# Changes to a minibinder against a bacterial SRPBCC family protein

The target is an SRPBCC family protein from bacteria: MSRTVTLAIELEAAEDAIFDLLRDPRNIPRWAPNFADAVDPEPGASKYLAVKAGQAFALRVVVEPKVRSVDYLREIAPGREGGAFLRVLPRPGGGSVVVMTIPTPPGGDPESARRVLRDELDRLATL

The starting binder is: SEEKKRKQIEEFAKYLKEELGPDDIKDPNLKEKVKYYATGYFPFKSKEEIEEYADKIVEILKEQ

Predicted structure:
């Protein structure tokens, strides 16, 4: 993985409302369909089976409630995990800030990855 | 564009070549492994697109 992109958005929704949505990866298809078309729980804490364009993959979700962080992790190479990293922060004056970091494809254009991330965050804002 | 797609495929294959060992390259399931990892990086829209990318990546991986 050669680089990443990070974006943030500001939302009117309360921190706990956004965090509750994000910590349940079954919501991913509602706002990030490029990441997964479906997500189902598996036995074991924080374990899920995700499907994207007919390809299944194991998804591990790490949640830290005290700081409202959520990591969506999958194997990206033998013995290497990577994925999307999210944090929900207070917005001064009310509402929330969501920060999200994703990898860029090797050889890919960072602007293309940023556009995907922007689309996902915009979708999240409309839920 | 087709040129951007070809470049992405070549760079991703180069990346995987560094991450995979000789046993992985010889594995009869190599293509399924390639499909698995590629879906972590590319916003594929269809199963057909995944198959096309995987075929081209496997071809490159099996070159010296």
């Amino acid at each position: 993985m050669s680089r990443t992109v990070t974006l943030a958005i500001e939302l009117e929704a309360a921190e706990d409302a956004i965090f509750d949505l994000l910590r349940d990866p079954r919501n991913i298809p509602r706002w990030a369909p490029n990441f997964a078309d479906a997500v189902d729980p598996e036995p074991g804490a924080s374990k899920y089976l995700a499907v994207k364009a007919g390809q299944a993959f194991a998804l591990r979700v790490v949640v830290e409630p005290k700081v409202r962080s959520v990591d969506y992790l999958r194997e990206i190479a033998p013995g290497r995990e990577g994925g999307a990293f999210l944090r929900v922060l207070p917005r001064p004056g009310g509402g929330s800030v969501v920060v999200m970091t994703i990898p860029t494809p090797p050889g890919g254009d960072p602007e293309s990855a940023r556009r995907v991330l922007r689309d996902e965050l915009d979708r999240l804002a409309t839920l | 564009s087709e040129e951007k797609k070809r470049k992405q495929i070549e760079e991703f294959a180069k990346y995987l070549k560094e991450e995979l060992g000789p046993d992985d390259i010889k594995d009869p399931n190599l293509k399924e492994k390639v499909k698995y990892y590629a879906t972590g990086y590319f916003p594929f829209k269809s199963k057909e697109e995944i198959e096309e990318y995987a075929d081209k990546i496997v071809e490159i991986l099996k070159e010296q």

Every structure and effect here comes from comparing computer predictions, and none is measured.

1. We begin with binder changes Y36K and F44L, which are predicted to weaken binding greatly. Binder Y36 originally lies against target F57 and hydrogen-bonds through its backbone to target R74, while binder F44 only grazes the target. The variant has no reliable placement. Losing the ring at 36 is a plausible cause, though the changes are not separated.

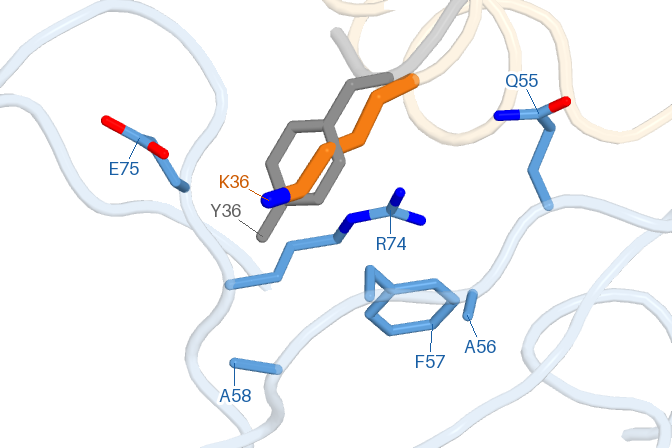
Y36K near target F57 and R74, with the old side chain gray, the new one orange and target residues blue. Here and below, any dashes link polar atoms that lie close in one sampled model; the text follows the consensus of the predictions, so the two can differ.

2. F12L with Y15R leaves predicted binding about the same, so we keep the starting design. Both binder rings give up contact with target P106, and the new arginine sits near the like charge of target R80. The binder shifts, and fresh contacts with target P78 and Q55 may offset those costs.

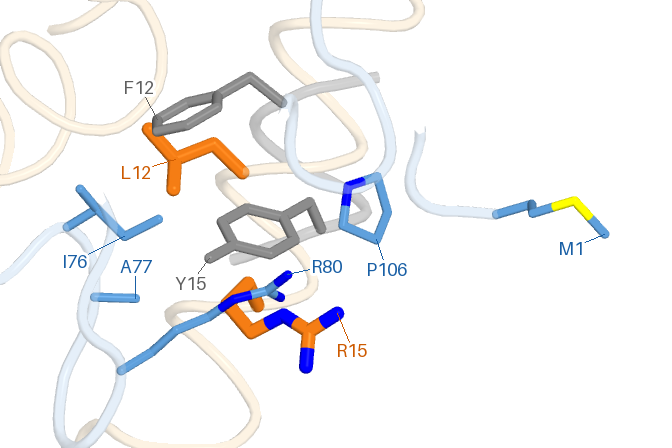
F12L and Y15R, shown with target R80 and P106.

3. Y36D, Y37M and F44R make the design far less likely to bind, by the model. In the binder's third helix, Y36 meets target F57 and Y37 covers target E75 through P78. No dependable complex emerges, perhaps because both neighboring rings are gone.

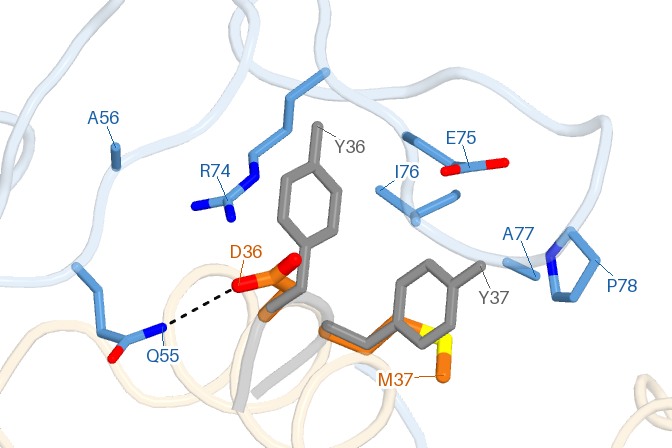
Y36D and Y37M beside target R74 through P78.

4. With Y36F and Y37F, predicted binding hardly moves, and neither change is kept. The phenylalanines preserve the tyrosines' contacts, and binder F36 also reaches target E75. This suggests that the rings matter more here than their hydroxyl groups.

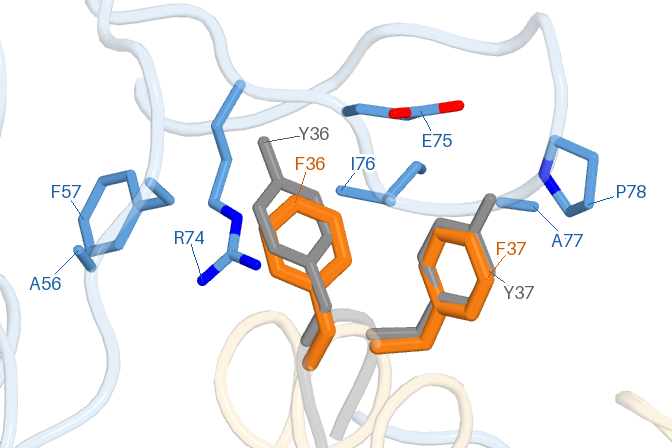
Y36F and Y37F with target F57 and R74 through P78.

5. Y37F alone is about as likely to bind as the starting design, by the model, and is set aside. The ring still covers target E75 through P78. Binder T39 loses its backbone hydrogen bond to target R74, at no evident cost.

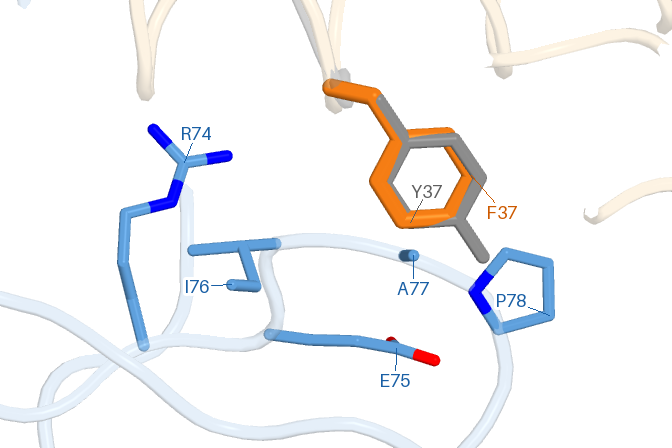
Y37F alongside target E75, I76, A77 and P78.

6. F12Y and T39N are predicted to strengthen binding, and this variant becomes the best design so far. In the binder's first helix, residue 12 trades packing on target P106 for a hydrogen bond to the backbone of target I76, presumably through its new hydroxyl. Binder residue 39 exchanges hydrogen bonds to target R74 for ones to target K52 and Q55, which suits an amide able to both donate and accept. Either change could supply the gain.

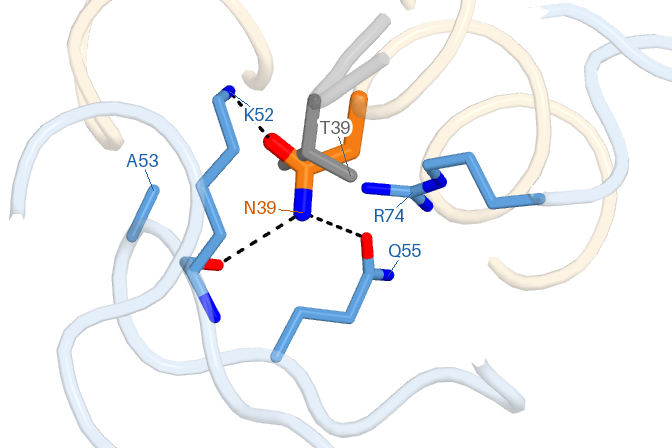
T39N among target K52, Q55 and R74.

7. K7H, E32Y and Y37A sharply weaken predicted binding relative to that design, and the model cannot place the binder with confidence. Binder K7 and E32 have no lasting target contact beforehand, whereas Y37 spans target E75 through P78. Suspicion therefore falls on the alanine, which is too small to cover that stretch.

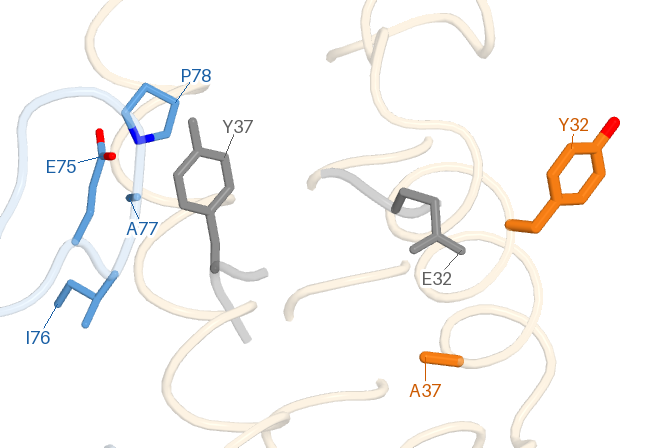
Y37A and E32Y laid onto the earlier design's pose, with target E75 through P78.

8. The variant with Y12F, L16V and E19R is much less likely to bind, by the model, and its position is uncertain. It removes the hydroxyl near target I76, shortens a side chain resting on target A77, and turns the salt-bridge partner of target R80 positive. Any of these could contribute.

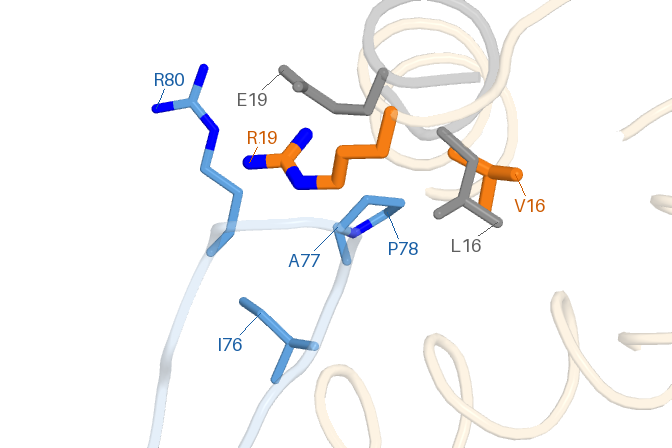
E19R and L16V overlaid on the earlier design's pose, near target A77, P78 and R80.

9. Y37A with N39Q is predicted to weaken binding. Binder A37 reaches only A77 of the target stretch that tyrosine covers. Glutamine at 39, one carbon longer than asparagine, loses the hydrogen bonds to target K52 and Q55, so the amide's reach may matter. The binder does still dock, so Y37A does not always prevent a modelled complex.

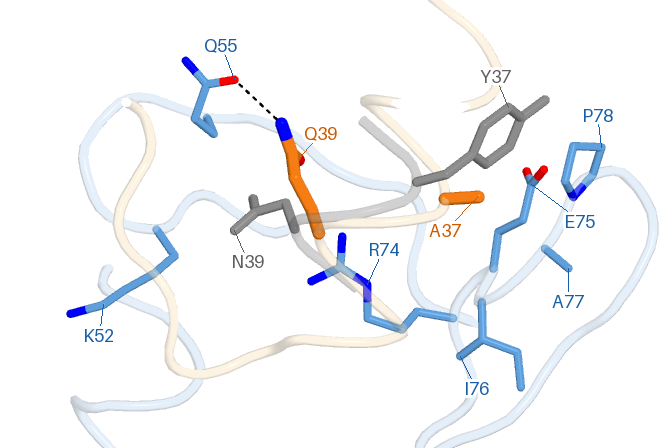
Y37A and N39Q with target K52, Q55 and E75 through P78.

10. P43N on its own weakens predicted binding severely, leaving no convincing complex. This proline, in a binder loop, only brushes target N34 and K52, so contacts do not explain the result. Its rigid ring may hold the loop in a useful shape.

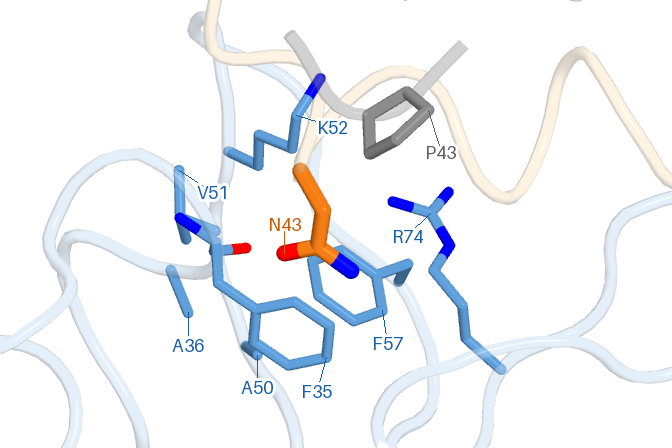
P43N laid onto the earlier design's pose, near target F35, K52 and F57.

11. K4R, Y36L and F44A leave the design far less likely to bind, by the model, with no settled placement. In the best design so far, binder Y36 packs against target Q55 and F57 and hydrogen-bonds to the backbone of target A58. Binder F44 now rests on a hydrophobic patch of target I102, A113, V116 and L117. Losing these rings probably matters more than changing binder K4, which only skims target G107.

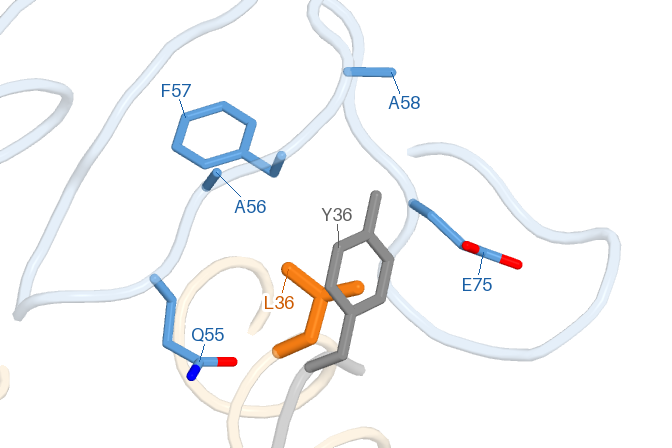
Y36L beside target Q55, F57 and A58.

12. For Y37H, G40D and Y41I, the prediction is much weaker binding and no trustworthy arrangement. The binder loses one tyrosine covering target E75 through P78 and another bridging target I76 and P105. It also gains a charged side chain where glycine sits close to target E75. We cannot tell these effects apart.

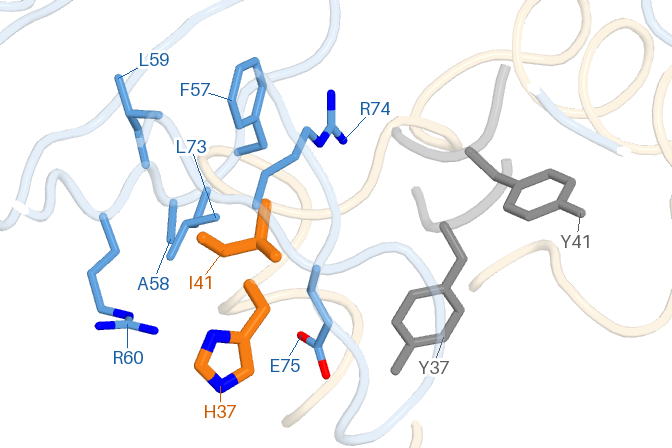
Y37H and Y41I overlaid on the earlier design's pose, with target F57, R74 and E75.

13. K7Y, Y15E and K35I make binding more likely, by the model, and all are carried forward. Binder Y7 lies against target P106 and G107, where lysine has no steady contact. Binder E15 replaces ring packing with a salt bridge to target R80, and binder E18 gains one too. Position 35 of the binder still only grazes target Q55, so the other changes seem the likelier contributors. The gain comes even though binder N39 loses hydrogen bonds to target K52.

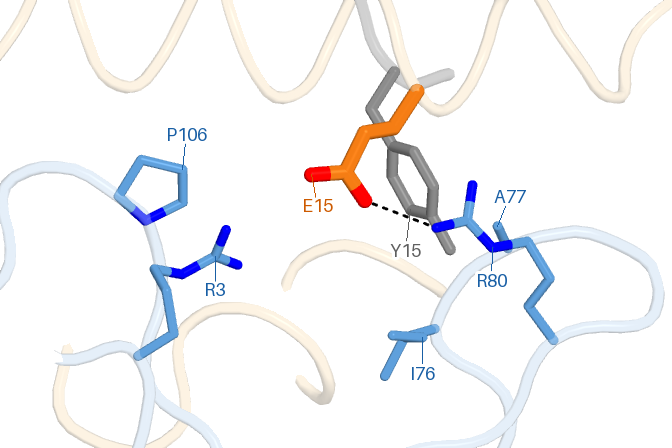
Y15E with target A77 and R80.

14. Y37W is predicted to strengthen binding, giving a new best design so far. Tryptophan keeps the packing along target E75 through P78 and adds a hydrogen bond to E75. Here the gain belongs to a single change, probably because the indole offers both a broad face and an NH donor.

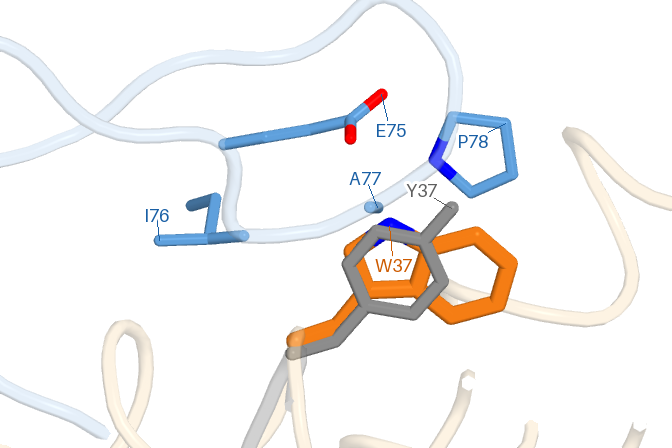
Y37W against target E75, I76, A77 and P78.

15. G40M makes the design much less likely to bind, by the model. Methionine adds packing on target F57 and R74 through I76, but binder Y36 loses its backbone hydrogen bond to target R74. More contact is not always better: glycine may allow a close approach of the helix that a bulky side chain disturbs.

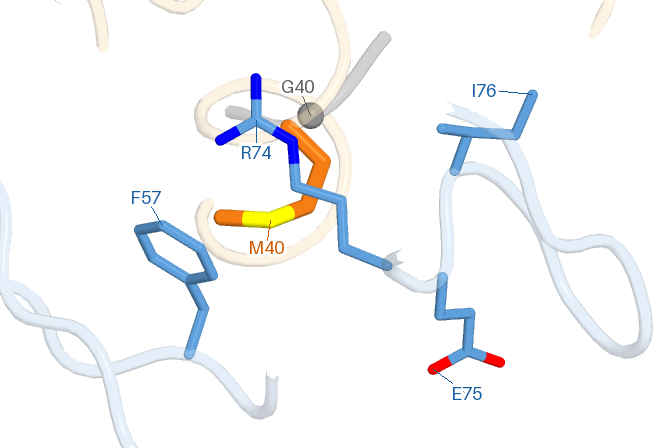
G40M among target F57, R74, E75 and I76.

16. Y7E, E19A and P43F are predicted to weaken binding greatly, and the binder finds no clear position. The variant removes the ring on target P106 and G107, a salt bridge to target R80, and the proline whose backbone bonds to target K52. The result echoes P43N, but any of the changes may contribute.

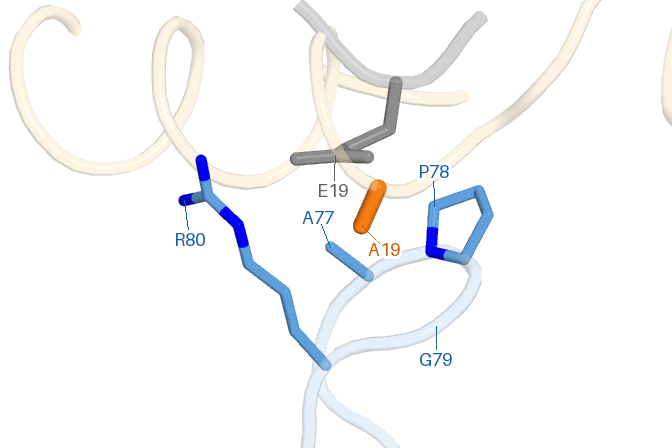
E19A laid onto the earlier design's pose, near target P78 and R80.

The best design overall is variant 14, which carries K7Y, F12Y, Y15E, K35I, Y37W and T39N and is predicted to bind far better than the start.

Its sequence is: SEEKKRYQIEEYAKELKEELGPDDIKDPNLKEKVIYWANGYFPFKSKEEIEEYADKIVEILKEQ

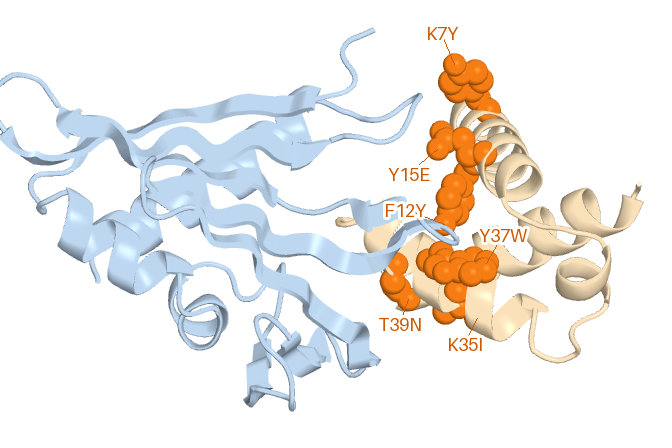
The whole final complex, with the target pale blue, the binder pale orange and side chains that differ from the start as orange spheres.

So what does this target want? The predictions favor aromatic side chains on the binder's third helix: tyrosine or phenylalanine at 36 against target F57, and tryptophan at 37 along target E75 through P78. Binder Y41 and F44 extend the packing toward target P105 and the hydrophobic patch around I102, although neither is tested alone.

Around this core, the favored design offers glutamates at binder positions 15, 18 and 19 to target R80. It also sets binder Y7 on target P106 and G107, and uses binder Y12 and N39 for hydrogen bonds to target I76 and Q55. These preferences are less certain, since they rest on modelled contacts and grouped changes.

The predictions also favor keeping binder G40 and P43, where a single replacement is enough to do great harm. They argue against bulk at 40, against giving up the rings at 36 and 37 and, more tentatively, against removing or reversing the negative charge at 19.